# Fitting a nanobody to a helical surface of Lishizhenia glyoxalase

The chemical problem at this site on glyoxalase from Lishizhenia was how to cover nonpolar side chains lying among charged and polar ones. Burying hydrocarbon is generally favorable, whereas taking water from a charge is costly unless a partner replaces it.

Target sequence: MTNDEHLLALRTFEADIKANKSEVEEFQHRVLRPVLKHLNEKLLALIAQETHFQLLLKKSLPAKEKELELRNFIKKNKHFKFTSIGLTCALFTTEEFEFYLAHKKDLDKRISQMVEERVVSQF

Starting nanobody (VHH): DVQLQASGGGSVQAGGSLRLSCVASQNVLLGVLMGWYRQVPGSQRERVALIYLDLSIDAGSVEGRFTISRDNAKNSIYLQMNNLKPEDSAVYYCRASGEDSYWGQGTQVTVSS

Here is the predicted structure of the unmutated complex.
């Protein structure tokens, strides 16, 4: 198998992509979702090891306020943000990485949003 | 797919203790974020405790009264609940992390005054 074939084999589902989506939104469903699913446990482990994140999880707050604090913590955490983007991009095929570089600003933002939601929904 | 079976619920007087168990159908507890949640009818599920590798975190709302633990040989996590209060009455669920989160069917805990 080629390296790209090995990377594709890590993905556990294929997204049902509808014709009306923008190129970035299509990439999100076809590429980002399967890749982030594959990375799920590592992403959770990275943030769960941070002492301030653990302290935030221990707070006695209403669920709505705790969700807001978790989102703010993740948004401010540039190290976690860039590490998460790097881990995600490392799993792109050659063609996907070229697309990523061509749309880097939009896709970095989208990856960060998807990682934030993934963390908040599981903690 | 993973199936989770929660057990150990029951009725207890305030101040009493219970130990909940959650058994996974496969050896999936290694490297998996596991947790206990509780739900009172009409409310969202509340996270009570989490465990990941050697890290355990309990929610502040349980005031240090609950302890989560794991036995990888038995594919199980546990929740030791001490000094129970009527406010702890709920259905307790175990969860394994993932995009498609896996939930146990729940076990009822009822604490009488």
């Amino acid at each position: 198998m080629t390296n790209d074939e090995h990377l594709l084999a890590l993905r556990t589902f294929e997204a049902d992509i509808k014709a009306n989506k923008s190129e970035v939104e299509e990439f999100q469903h076809r590429v980002l979702r399967p890749v982030l699913k594959h990375l799920n446990e590592k992403l959770l482990a990275l943030i769960a090891q941070e002492t301030h994140f653990q302290l935030l999880l221990k707070k006695s707050l209403p669920a709505k306020e705790k969700e807001l604090e978790l989102r703010n913590f993740i948004k401010k955490n540039k190290h976690f943000k860039f590490t998460s983007i790097g881990l995600t991009c490392a799993l792109f095929t050659t063609e996907e990485f070229e697309f990523y570089l061509a749309h880097k600003k939009d896709l970095d933002k989208r990856i960060s949003q998807m990682v934030e939601e993934r963390v908040v929904s599981q903690f | 797919d993973v199936q989770l079976q929660a057990s150990g619920g029951g009725s207890v007087q305030a101040g009493g203790s219970l130990r909940l168990s959650c058994v996974a159908s496969q050896n999936v507890l290694l490297g998996v974020l596991m947790g206990w949640y509780r739900q009172v009818p009409g409310s969202q599920r509340e996270r009570v405790a989490l465990i990941y590798l050697d890290l355990s975190i309990d929610a502040g709302s349980v005031e240090g009264r609950f302890t989560i633990s794991r036995d990888n040989a038995k594919n199980s996590i546990y929740l030791q609940m001490n000094n129970l209060k009527p406010e702890d009455s709920a259905v307790y669920y175990c969860r394994a992390s993932g995009e498609d989160s896996y939930w146990g069917q729940g076990t009822q805990v009822t604490v009488s005054s």

Every structure and binding outcome here came from computation rather than experiment. Residues are numbered sequentially along each chain, not by an antibody scheme. All mutations were in the binder, and each mutant was compared with the reference, the best design up to that point.

## CDR1 and the target's C-terminus

The first mutation, L33→Y, replaced a CDR1 leucine that rested against target L44 and F123. With tyrosine in place, the binder was predicted to bind worse. No reliable pose emerged, so crowding by the larger ring was only a possible explanation.

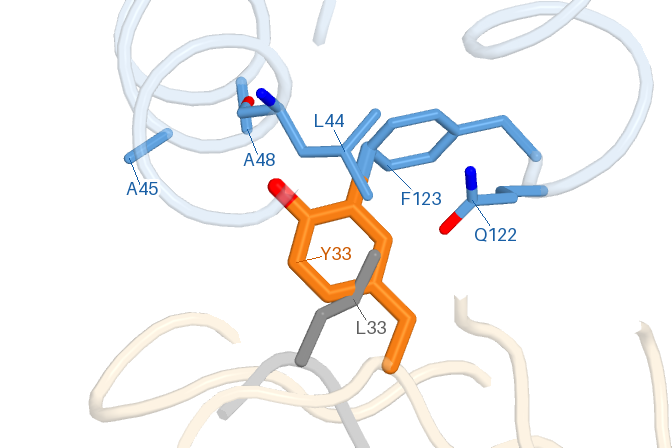
L33→Y near target L44, A45, A48, Q122 and F123, with the old side chain gray, the new one orange and target residues blue. Dashes in these pictures mark polar contacts in a single prediction; only those that persist from model to model count as bonds in the text.

L33→M exchanged the same leucine for a flexible, unbranched side chain. This mutant bound about as well as the reference in the model. Methionine kept the contact with target F123 but not L44, suggesting that the latter was dispensable here.

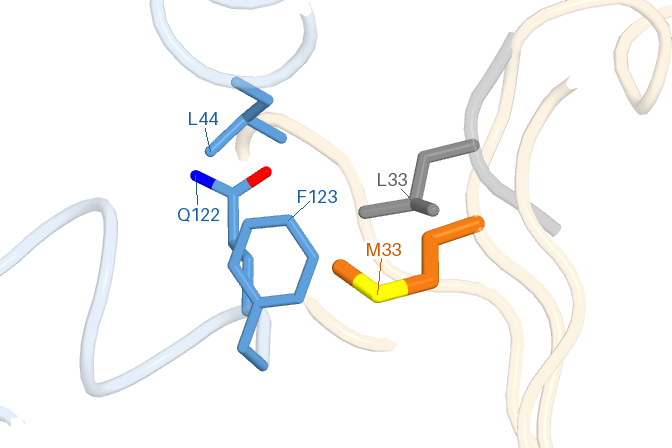
L33→M beside target L44, Q122 and F123.

V32→L enlarged the neighboring valine, which only grazed target E41. According to the prediction, the binder was no better or worse at holding the target. Leucine settled against E41, but hydrocarbon beside a charged residue probably offered little.

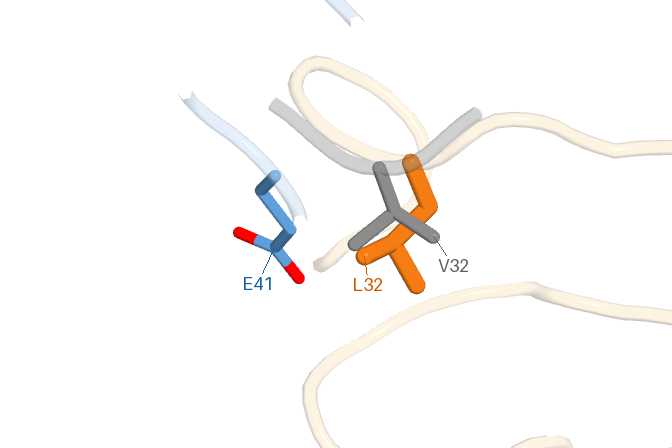
V32→L beside target E41.

## CDR3 and CDR1 along the polar rim

E99→R reversed the charge of a CDR3 residue that formed salt bridges with target R33 and R118 and lay against K37 and R118. The mutation left predicted binding as it was. Arginine lay along target K37 and H38, with a backbone hydrogen bond to E41. Binder Y52 gained contacts while I57 and G60 lost some, so the changes may have cancelled.

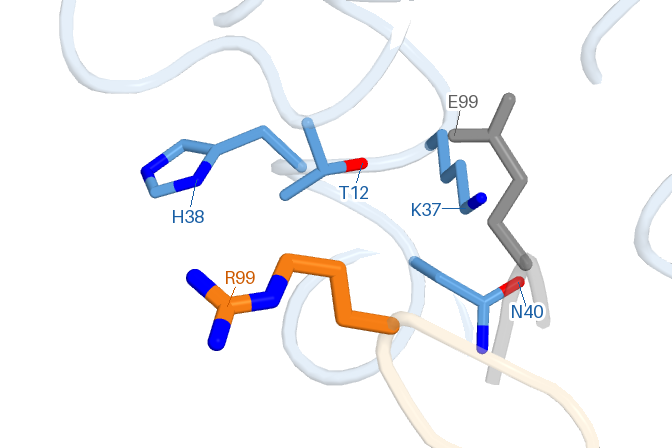
E99→R near target T12, K37, H38 and N40, with the old binder superimposed on the new pose.

V32→A shortened the valine at the edge of target E41. Modelled affinity was preserved. Alanine still brushed E41, and binder L55, I57 and G60 shed contacts without evident cost.

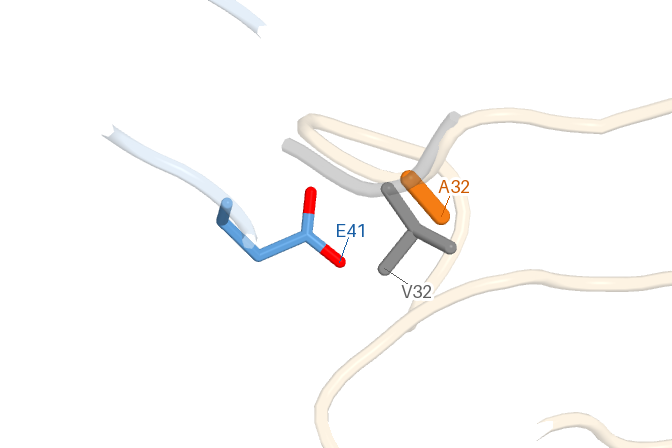
V32→A beside target E41.

R95→K replaced a CDR3 arginine that hydrogen-bonded to the backbone of target S121 and Q122. Recognition of the target was expected to continue unaltered. Lysine scarcely reached either residue, which suggested that those bonds were not essential.

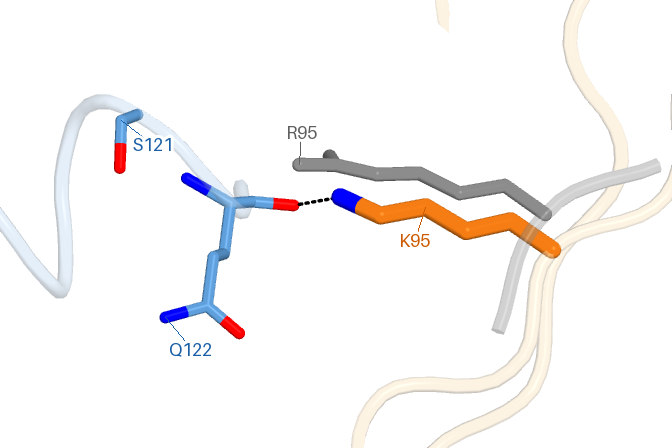
R95→K near target S121 and Q122.

V32→I added a carbon to the valine that skimmed target E41. With isoleucine in place, the binder was predicted to bind much as before. Like leucine, it leaned on E41 to no apparent benefit.

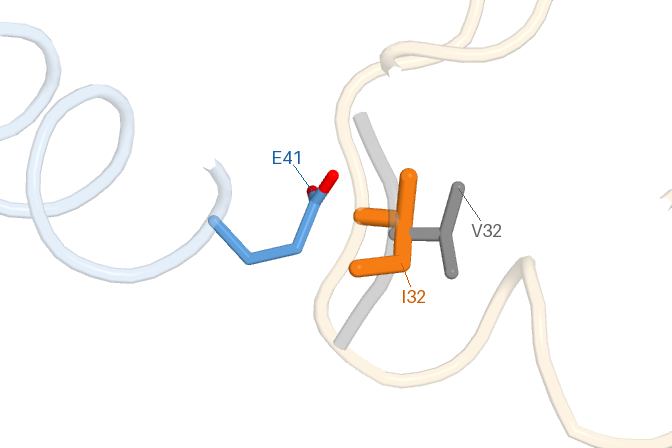
V32→I beside target E41.

V32→R put a positive charge at that same glancing contact. The mutant's computed binding was about the same. Arginine met target E41 in a salt bridge, binder S97 hydrogen-bonded to E41, and binder E99 paired with target K37, while binder R47 lost its bond to the target F123 backbone. That loss, or the cost of dehydrating charges, may have offset the gains.

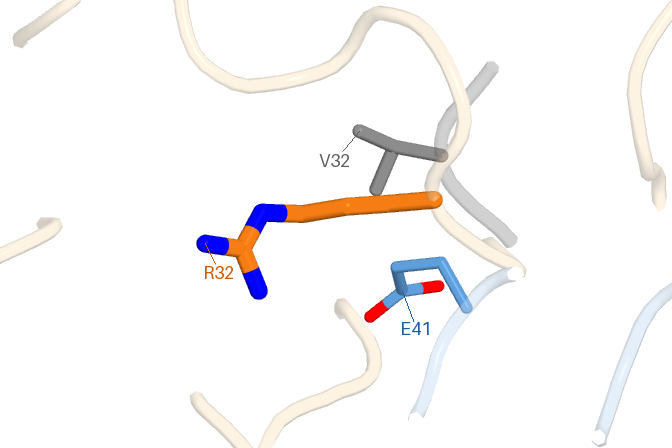
V32→R beside target E41.

## The CDR2 face

L50→M altered a CDR2 leucine that touched target F123. According to the prediction, the hold on the target neither tightened nor loosened. Methionine also touched F123, apparently filling the same nonpolar role.

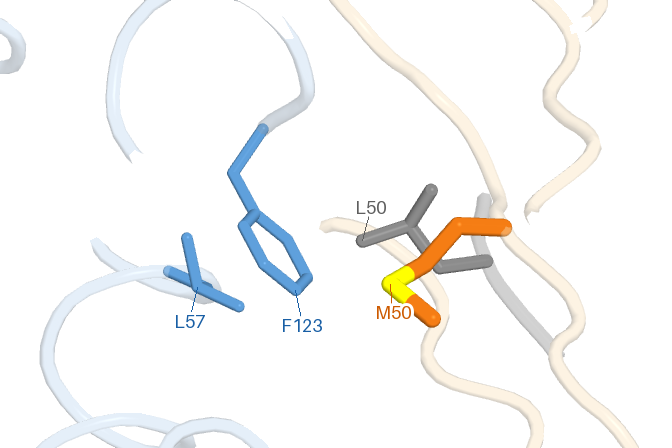
L50→M near target L57 and F123.

I57→N put an amide where binder isoleucine had nestled against target Q54, L57 and K58. The mutation weakened predicted binding. The mutant could not be placed with confidence, but asparagine was probably a poor match for the target's leucine and the hydrocarbon stems of its neighbors.

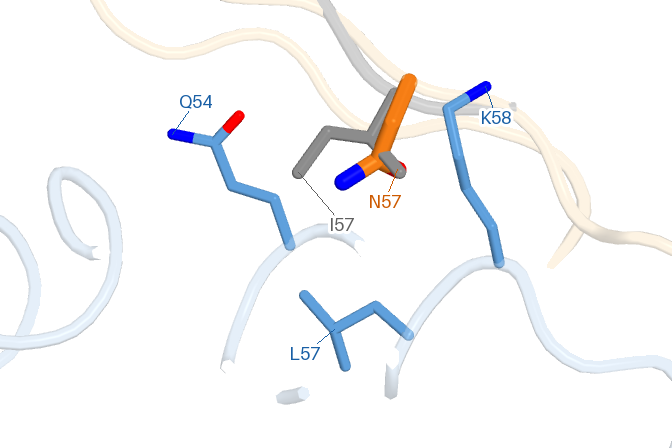
I57→N near target Q54, L57 and K58, with the mutant superimposed on the earlier pose.

L55→Y introduced a ring in place of a leucine that contacted target A48 and Q54. Computed affinity slipped. With no dependable pose, the cause remained uncertain, although tyrosine may have been too bulky to lie against this surface.

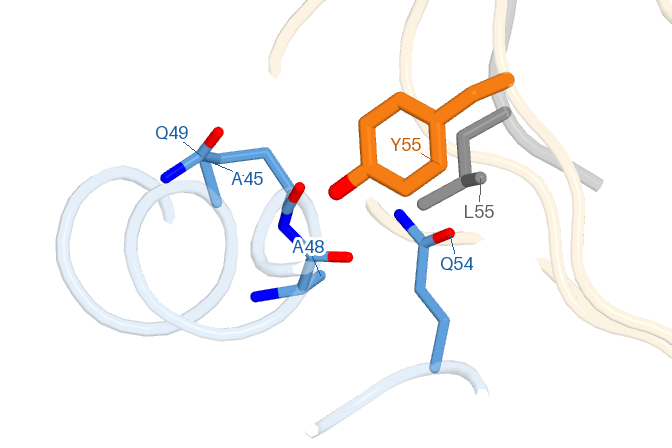
L55→Y near target A45, A48, Q49 and Q54.

## The charged residues of CDR3

R95→L substituted hydrocarbon for the arginine bonded to the backbone of target S121 and Q122. Recognition was predicted to deteriorate, and no convincing pose was found. Since lysine had been tolerated, the position probably needed positive charge, or at least a long polar side chain.

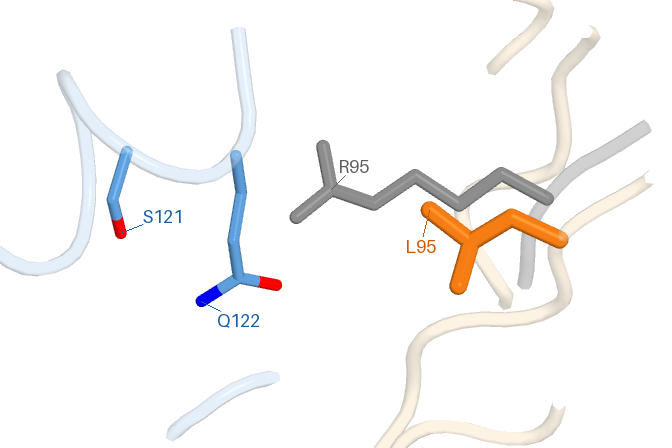
R95→L near target S121 and Q122.

E99→Q neutralized the glutamate paired with target R33 and R118. With glutamine in place, the binder was expected to bind about equally well. It still touched target K37 but made no salt bridges. Together with E99→R, this implied that those bridges gave little net benefit.

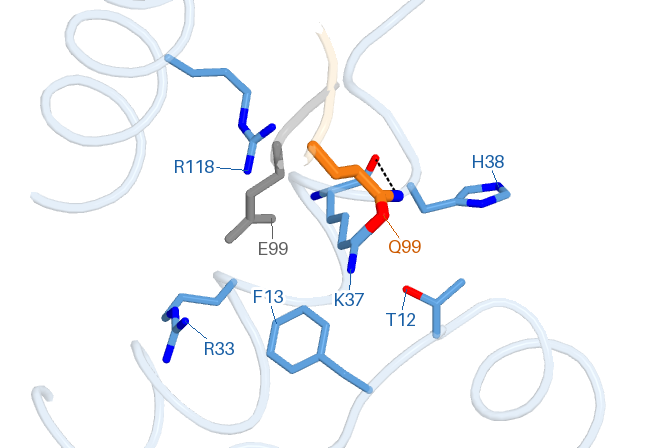
E99→Q among target T12, F13, R33, K37, H38 and R118.

D100→Y replaced an aspartate that hardly reached target K37. This mutant roughly matched the reference in predicted binding. Tyrosine made no lasting contact with the target, so its large surface presumably went unused.

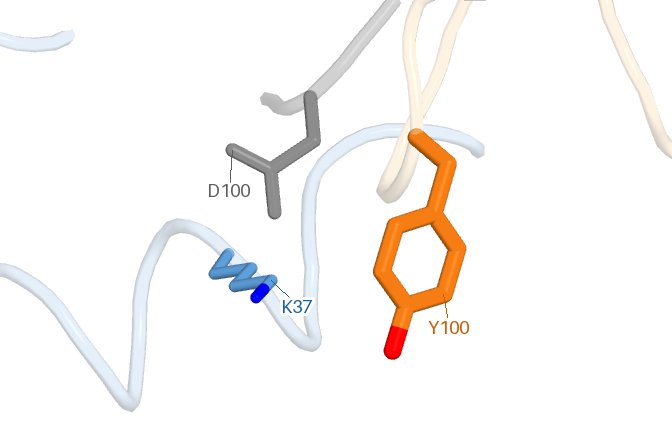
D100→Y near target K37.

D100→S put a small, neutral residue at the same marginal contact. According to the prediction, the binder held on no better or worse. Serine also found no stable partner, consistent with a peripheral position. The starting design was still the reference.

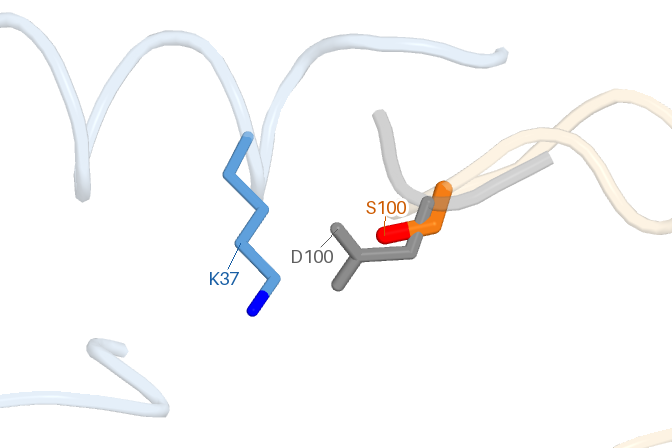
D100→S near target K37.

## CDR2 and CDR1 across the target's helices

Y52→F removed the hydroxyl from a CDR2 tyrosine that sat against target A45. The mutation greatly strengthened predicted binding, and this mutant became the reference. Phenylalanine spread across target E41, L44, A45 and A48, although binder L33 lost contact with target L44, and binder L50 with target F123. With no hydroxyl needing water or a bonding partner, the ring probably settled more fully onto the largely nonpolar helix face.

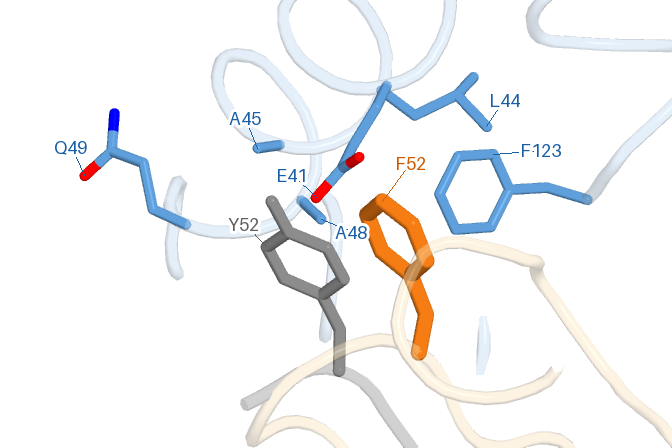
Y52→F among target E41, L44, A45, A48, Q49 and F123.

L33→V, added to Y52→F, shortened a leucine that now rested on target Q122 and F123. Modelled affinity climbed, and the double mutant became the reference. Valine kept both contacts, binder F52 traded target E41 for F123, and binder L50 reached target L57. The smaller residue may have let its neighbors fit more closely, which agreed with tyrosine's poorer and methionine's neutral showing, though those were tried alongside Y52.

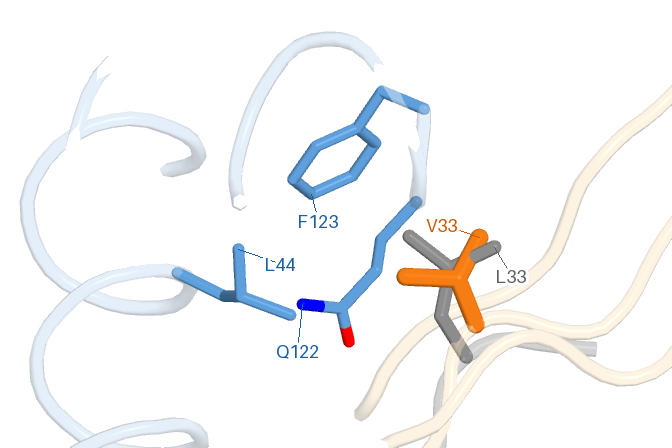
L33→V beside target L44, Q122 and F123.

D58→A removed a CDR2 carboxylate that had originally formed a salt bridge with target K58 but by now only brushed it. Recognition was predicted to stay about the same, so the mutation was not kept. Alanine remained at the fringe of K58, while binder E63 formed a salt bridge with that lysine, perhaps compensating.

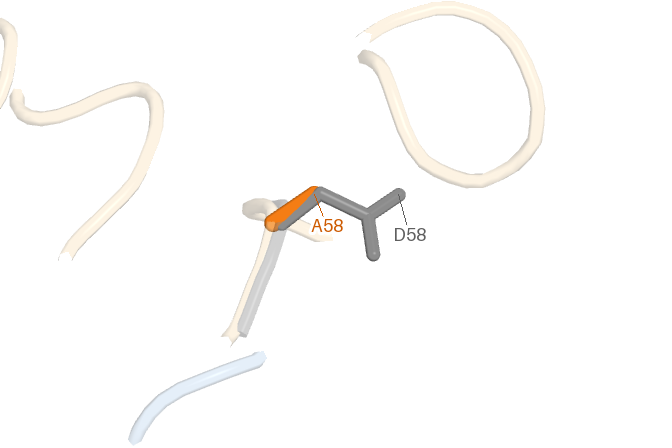
D58→A in the binder, with no target residue close enough to be drawn.

## The whole interface

The best design carried Y52→F and L33→V. Its predicted binding was far better than that of the start, although the modelled interface was only moderately confident.

Final sequence: DVQLQASGGGSVQAGGSLRLSCVASQNVLLGVVMGWYRQVPGSQRERVALIFLDLSIDAGSVEGRFTISRDNAKNSIYLQMNNLKPEDSAVYYCRASGEDSYWGQGTQVTVSS

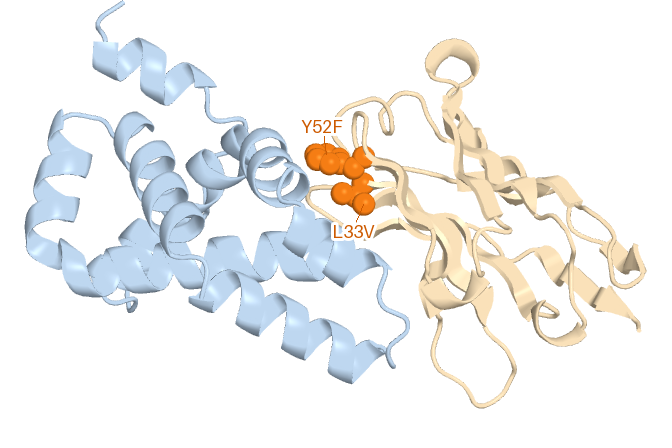
The final complex, with the target pale blue, the binder pale orange and the side chains changed by L33→V and Y52→F as orange spheres.

The predictions favored a closely fitted nonpolar center. Binder position 52 did best with a hydroxyl-free aromatic ring over target L44, A45, A48 and F123, accompanied by a small, branched residue at 33 against target Q122 and F123. Aliphatic binder L55 and I57 covered the region around target Q54, and binder position 50 accepted leucine or methionine.

At the rim, the predictions favored arginine or lysine at binder position 95, near the target S121 backbone. Binder R47 and G60 also hydrogen-bonded to the target's backbone, but were never varied. Binder positions 32, 58, 99 and 100 tolerated the substitutions tried without predicted gain, even when salt bridges were added. The changes to avoid were bulky tyrosine at 33 or 55, polar asparagine at 57, and uncharged leucine at 95.